# Side-chain changes in a nanobody against a nitroreductase

The target is a nitroreductase from the Terrabacteria group, possibly a single domain of it.

Target sequence: MTTPDQATQERLRQFFKKYLNRFMLLMWRLGFGSYLNRPELSGRIMVLTHTGRKTGLRRQTPVNFAIVEGDVYCVAGFGGISDWYRNILADPQVEVWLPEGWWAGIAENISDNPQRIHIIRQVMIASGFAARLAGIDPLRISAEQLAKVSASYPLIHIRRLEARTGLGGPGDLAWVWPWTTAILVILLLFRPRSRRSQ

Starting nanobody, numbered sequentially along the chain: EVQLVESGGGLVQPGGSLRLSCAASGGTSSYLAMGWFRQAPGKEREFVAAIFRRTGRTAYADSVKGRFTISADNSKNTAYLQMNSLKPEDTAVYYCAKLTEGLDYDWGQGTLVTVSS

The predicted pose of the binder on its target:
Amino acid sequence: MTTPDQATQERLRQFFKKYLNRFMLLMWRLGFGSYLNRPELSGRIMVLTHTGRKTGLRRQTPVNFAIVEGDVYCVAGFGGISDWYRNILADPQVEVWLPEGWWAGIAENISDNPQRIHIIRQVMIASGFAARLAGIDPLRISAEQLAKVSASYPLIHIRRLEARTGLGGPGDLAWVWPWTTAILVILLLFRPRSRRSQ
Amino acid sequence: EVQLVESGGGLVQPGGSLRLSCAASGGTSSYLAMGWFRQAPGKEREFVAAIFRRTGRTAYADSVKGRFTISADNSKNTAYLQMNSLKPEDTAVYYCAKLTEGLDYDWGQGTLVTVSS
Repeated sequence: MTTPDQATQERLRQFFKKYLNRFMLLMWRLGFGSYLNRPELSGRIMVLTHTGRKTGLRRQTPVNFAIVEGDVYCVAGFGGISDWYRNILADPQVEVWLPEGWWAGIAENISDNPQRIHIIRQVMIASGFAARLAGIDPLRISAEQLAKVSASYPLIHIRRLEARTGLGGPGDLAWVWPWTTAILVILLLFRPRSRRSQ
Repeated sequence: EVQLVESGGGLVQPGGSLRLSCAASGGTSSYLAMGWFRQAPGKEREFVAAIFRRTGRTAYADSVKGRFTISADNSKNTAYLQMNSLKPEDTAVYYCAKLTEGLDYDWGQGTLVTVSS
């Protein structure tokens, strides 16, 4: 049974996750997506676009991912069912913002992949500290134990379709940085000179 | 057991057209999308087109966009692929696929399309 402290901690975690997601999305739009992909810290992160199953509205969620043999994989939640996973079960049409670009895609569950455990390990390695916060050391856990603890985790393949470009994508606000840099250089080059004193 | 049966393949000249059909048999009606993949000799199976049941939206591979059109007739549980302006590089075995509620594919047997003069 979950104690009151655990229920309160879960609600606080969901609150911070919501605001962290908004911050991460802004960073991706500003062009920091590929620069902030650090496996040893926040891990490899893509932005998954999915459709709200109740509202029909576009949703975007940062999700840890790995590329294995050219294919994009992610794992649904650690210990719980994620809203993005429920949404793709209702509508598997997705988009992904990867460090390399922006793609339309189809979400696929690989229910009979003989490499399932290997792929899950790679996603958890790519999660940075997230797996360890969930109590899993992906570098040390045995394949047998990983199969046991991950038995309920859906492994999702994102089949990339057409590449996307233009407004509403990753880095669509990155234009601010060349202008900010140019202004700073101008200010540094044309700053008032100290008067020479005696 | 659900079986997907493709039809409409054959030999056609470059610039020609074919219409592929995919009918589901065996009584299941639940799916998230229907679509087509193709596999040319010596190549991996590649995505061609899909139509999503809930929204009716379509998706196409870049190589066929503008030339191929996917549609569905839900009353007949059938998906169609209209292939126009066919090129020799479209030669492949075309597989119908149904994306189930588990996000797994059910596959058809395949139908050969050959584009040659």

All structures and binding effects here are computed predictions, not experimental measurements.

## CDR2 and CDR3 around target P92

The first design carries F52Y+L99I. Binder F52, in CDR2, rests against target P92, Q93 and I106, while L99, in CDR3, also meets P92. The pair is a predicted loss for binding, and the starting sequence remains the working design. The variant has no reliable placement on the target. An added hydroxyl or a shifted branch may disturb the fit around the proline, but their effects cannot be separated.

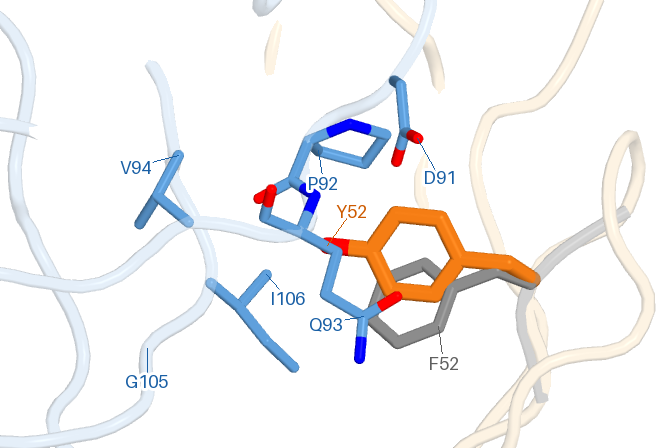
F52Y+L99I laid onto the earlier pose near target P92, Q93 and I106, with old side chains gray, new ones orange and target residues blue. Dashes in these pictures mark polar contacts in a single prediction; the text follows the consensus of the predictions, so the two can differ.

R54G removes a CDR2 side chain that only grazes target A90 and D91. The binder is predicted to underperform the working design, and its position becomes uncertain. Arginine may offer useful positive charge near the acidic D91, and glycine may also loosen the loop.

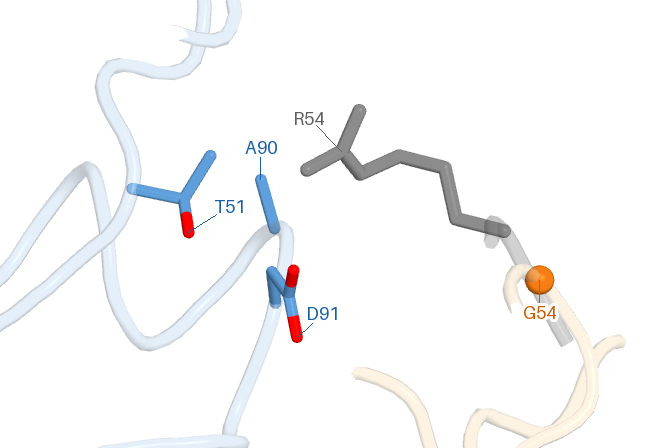
R54G beside target A90 and D91.

L99Y+L103A alters two CDR3 leucines. L99 touches target P92, while L103 lies against target I88, L89 and A107 through N109, forming a backbone-to-backbone hydrogen bond with N109. The binding outlook is likely negative, and no dependable pose emerges. Alanine probably leaves space unfilled and tyrosine may crowd its site, though either could be responsible.

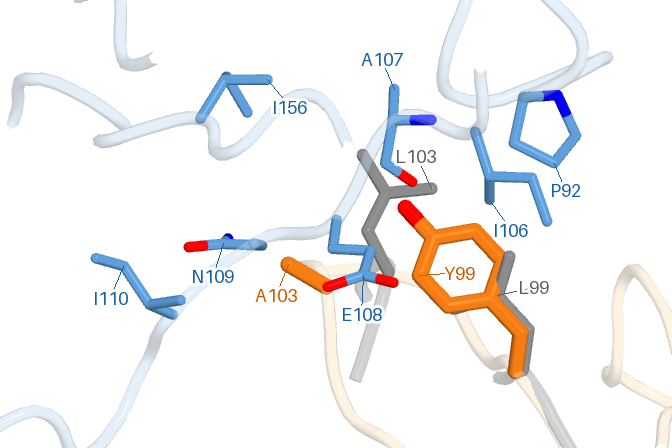
L99Y+L103A laid onto the earlier pose near target P92 and I106 through N109.

## CDR3 beside the target helix at L89

E101R reverses the charge of a CDR3 residue that lightly brushes target L89. The modelled hold on the target becomes tighter, and this variant becomes the working design. R101 makes only glancing contact with target L89 and A90, which does not explain the gain. A positive charge may simply suit a surface bearing target D91, E108 and D112.

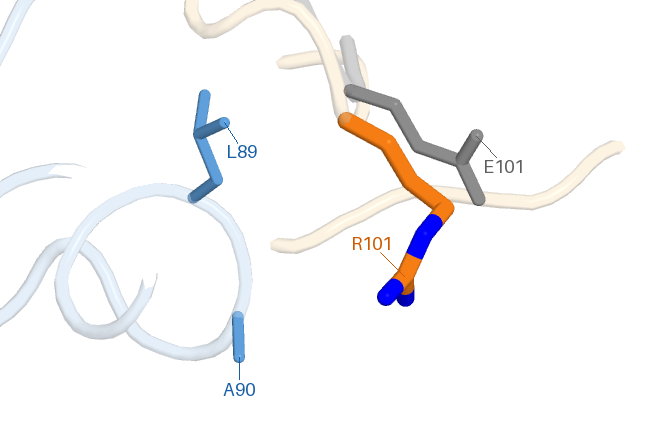
E101R beside target L89 and A90.

R101I+L103T replaces that arginine at the helix edge together with L103, whose contacts now include target P92. The combination strongly destabilizes the predicted complex and is dropped. The binder cannot be placed with confidence. Threonine is shorter and more polar than leucine, plausibly a poor match for target I88 and L89, but the lost charge at 101 may also contribute.

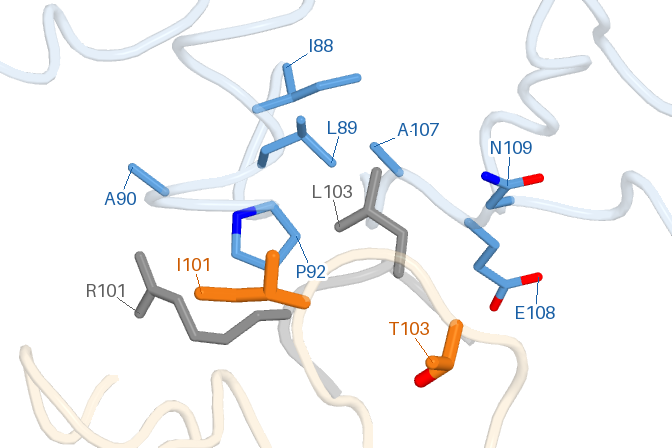
R101I+L103T laid onto the earlier pose near target I88, L89, P92 and N109.

## CDR1 and CDR2 facing target P92 and I106

A50G removes a CDR2 methyl group that just reaches target I106. The binder is expected to bind much worse, and its pose is unresolved. So faint a contact hardly accounts for this. Alanine may instead steady the binder's own strand or support the neighboring F47 and F52.

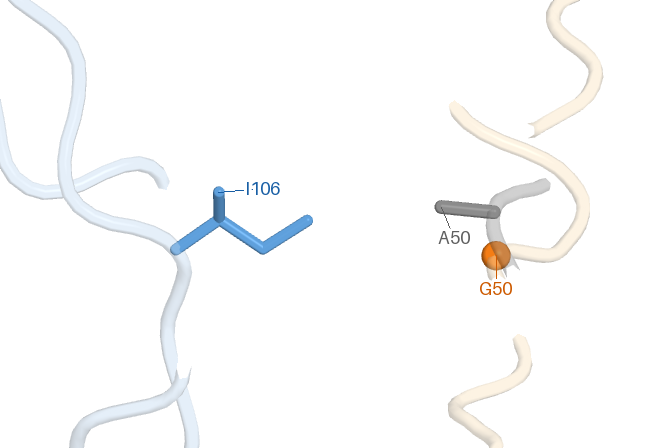
A50G beside target I106.

F52W+R54G changes the ring that covers target P92, Q93 and I106, along with an arginine that forms a salt bridge with target D91 in the working design. The pair counts as a large predicted loss and yields no trustworthy arrangement. Glycine cannot form the salt bridge and was already unfavorable alone, so the effect of the larger ring is unclear.

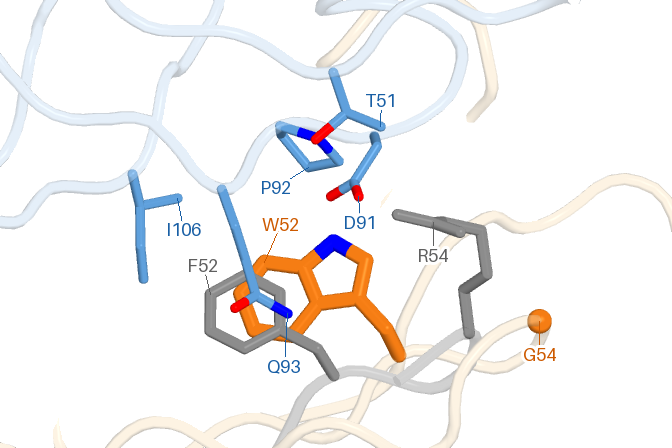
F52W+R54G near target D91, P92, Q93 and I106.

L32I+F52L alters two residues that meet target P92, one from CDR1 and one from CDR2. The variant falls far short of the working design in predicted binding, and its orientation is uncertain. Both replacements are hydrophobic, which suggests that shape matters too, such as a flat ring against proline. Neither change is isolated.

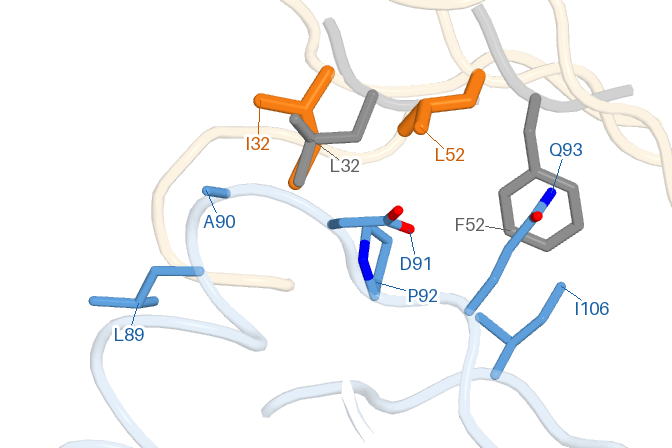
L32I+F52L near target P92, Q93 and I106.

## CDR3 along target N109

L103Y places an aromatic ring where leucine nestles between the target's helix at I88 and L89 and its strand at A107 through N109. The predicted effect on binding is strongly negative, with no credible pose. Since the designs with alanine or threonine here also lose ground, the site probably favors a nonpolar side chain of leucine's size.

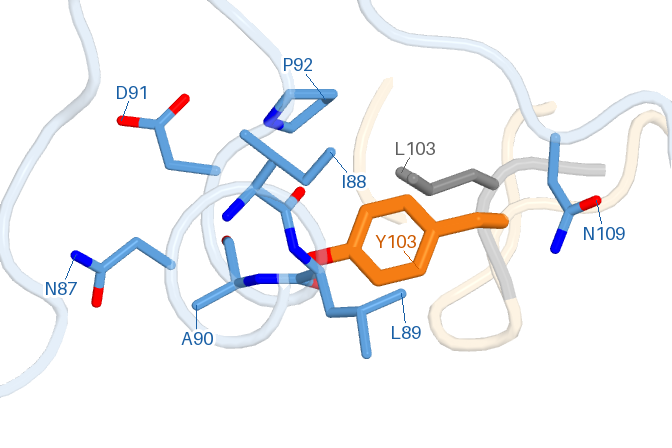
L103Y laid onto the earlier pose near target I88, L89, P92 and N109.

G102H+D104R changes the residues flanking L103. G102 hydrogen-bonds to target N109 through its backbone, and D104 only skims the same residue. The computed grip tightens, and both changes join the working design. H102 merely grazes target N109 and L103 loses contact with target A107, but R104 now lies against N109. Replacing an acid with a base near target D112 is a plausible benefit, although neither change can be credited alone.

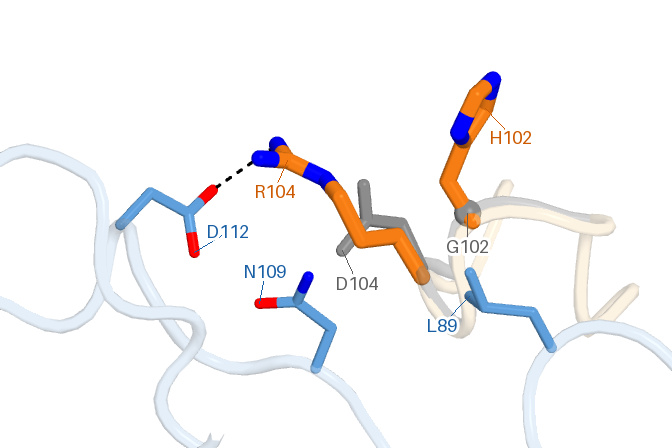
G102H+D104R near target L89, N109 and D112.

## The target surface from P92 to E108

F52H+R57T alters two CDR2 residues touching target Q93, with F52 also covering target P92 and I106. The predicted complex is greatly destabilized, and no well-defined pose remains. Histidine offers a smaller, more polar ring and threonine has less reach than arginine, so either could weaken this patch.

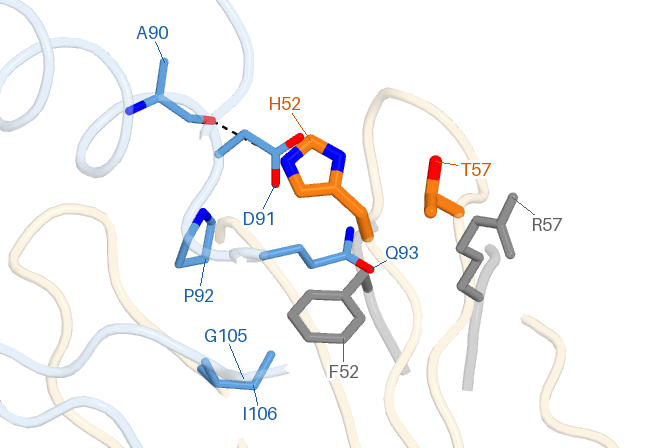
F52H+R57T near target P92, Q93 and I106.

Y105R replaces a CDR3 tyrosine that both leans on and hydrogen-bonds to target E108. The binder is expected to bind worse, so tyrosine stays. R105 keeps the contact and forms a salt bridge with E108, but it also sits close to target R159. Repulsion between the arginines, along with loss of the ring, probably outweighs the new pairing.

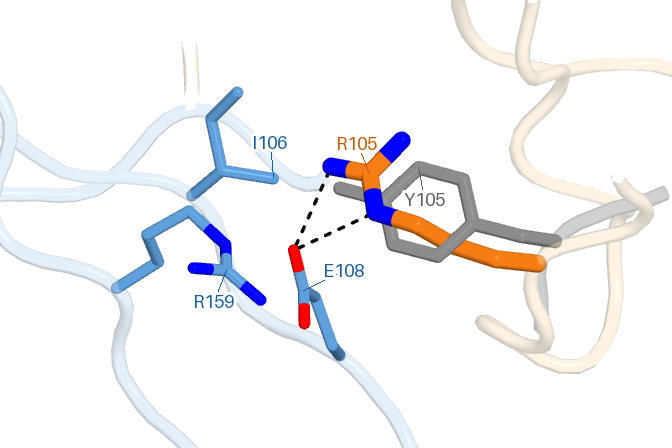
Y105R near target E108 and R159.

L99Y, now on its own, enlarges the CDR3 residue touching target P92. It is a heavy predicted loss for binding and leaves the binder without a convincing placement. Tyrosine is probably too bulky for a position that shares the proline with binder L32, F52 and L103.

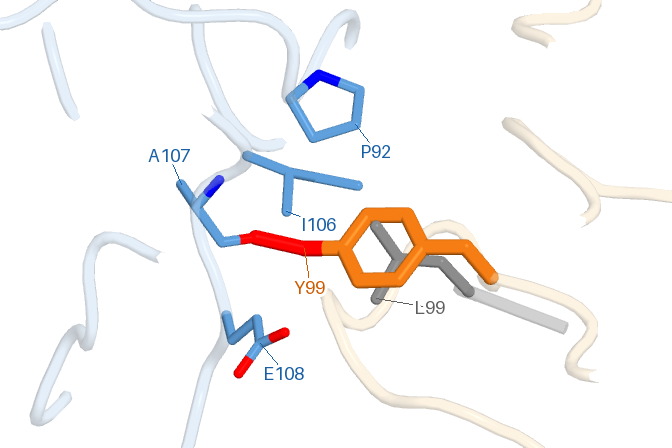
L99Y near target P92, I106 and A107.

L99I keeps the size of that same P92 contact but moves its branch closer to the backbone. The variant is predicted to trail the working design and is set aside. I99 touches target P92 and I106, and binder L32 gains contact with target A90, but Y105 loses its hydrogen bond to target E108. The altered shape may shift CDR3 at a cost the added contacts do not repay.

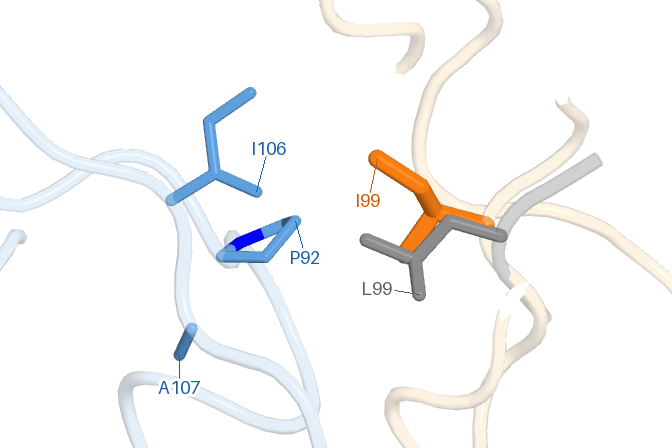
L99I near target P92, I106 and A107.

Y105W enlarges the ring that lies against target E108 and hydrogen-bonds to it. The predicted effect on binding is positive, and the change enters the working design. W105 preserves both interactions. Elsewhere, binder F47 regains contact with target I106, while binder T55 loses a hydrogen bond to target Q93. The indole probably supplies a broader surface and a hydrogen-bond donor without placing charge near target R159.

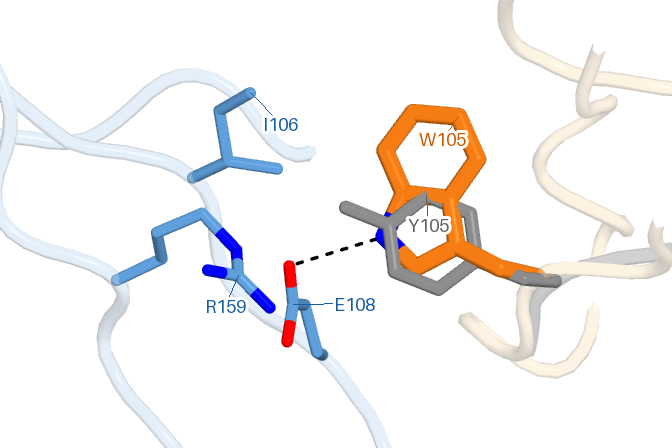
Y105W near target I106, E108 and R159.

L99Y is applied with W105 in place, again replacing the leucine against target P92. The modelled hold is much looser, and leucine is retained. This time a pose is resolved: Y99 touches target P92 and I106 and hydrogen-bonds to the backbone of target A107, while binder L103 loses contact with P92. The ring seems to make its contacts at its neighbor's expense, consistent with crowding.

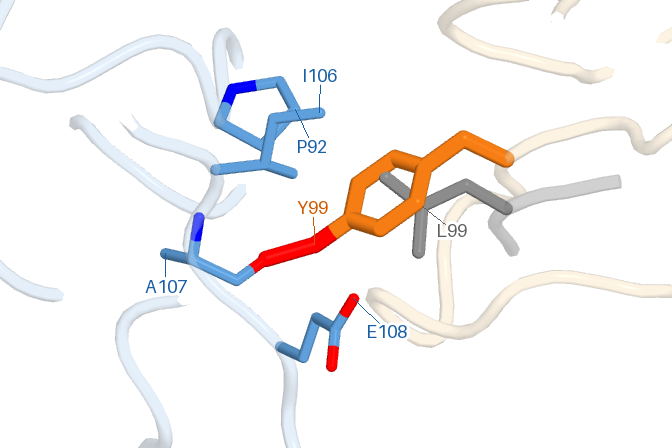
L99Y near target P92, I106, A107 and E108.

## What the target wants from a binder

The best design carries E101R+G102H+D104R+Y105W. It has a confidently modelled interface and is predicted to bind far better than the starting nanobody.

Final sequence: EVQLVESGGGLVQPGGSLRLSCAASGGTSSYLAMGWFRQAPGKEREFVAAIFRRTGRTAYADSVKGRFTISADNSKNTAYLQMNSLKPEDTAVYYCAKLTRHLRWDWGQGTLVTVSS

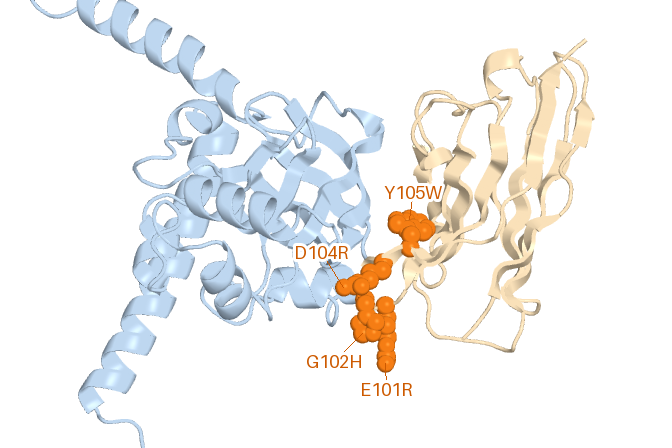
The final complex, with the target pale blue, the binder pale orange and side chains that differ from the start as orange spheres.

The predictions favor a closely fitted hydrophobic cluster around target P92, built from binder L32, F52, L99 and L103. Leucine is preferred at 99 and at 103, where the backbone also pairs with target N109. Every design replacing F52 fares worse, though each includes a second change. Binder F37 and F47 against target R159, K65 paired with target E162, and R57 hydrogen-bonded to target Q93 extend the interface, but none is tested alone.

At the rim, the predictions favor arginine at binder positions 54 and 101, and R104 in combination with H102. In the final model, R104 forms a salt bridge with target D112. Position 105 does best with a large, neutral aromatic residue that can hydrogen-bond to target E108. The predictions argue against arginine at 105 beside target R159, glycine at 50 or 54, isoleucine at 99, and tyrosine at 99 or 103, even where a replacement adds contacts.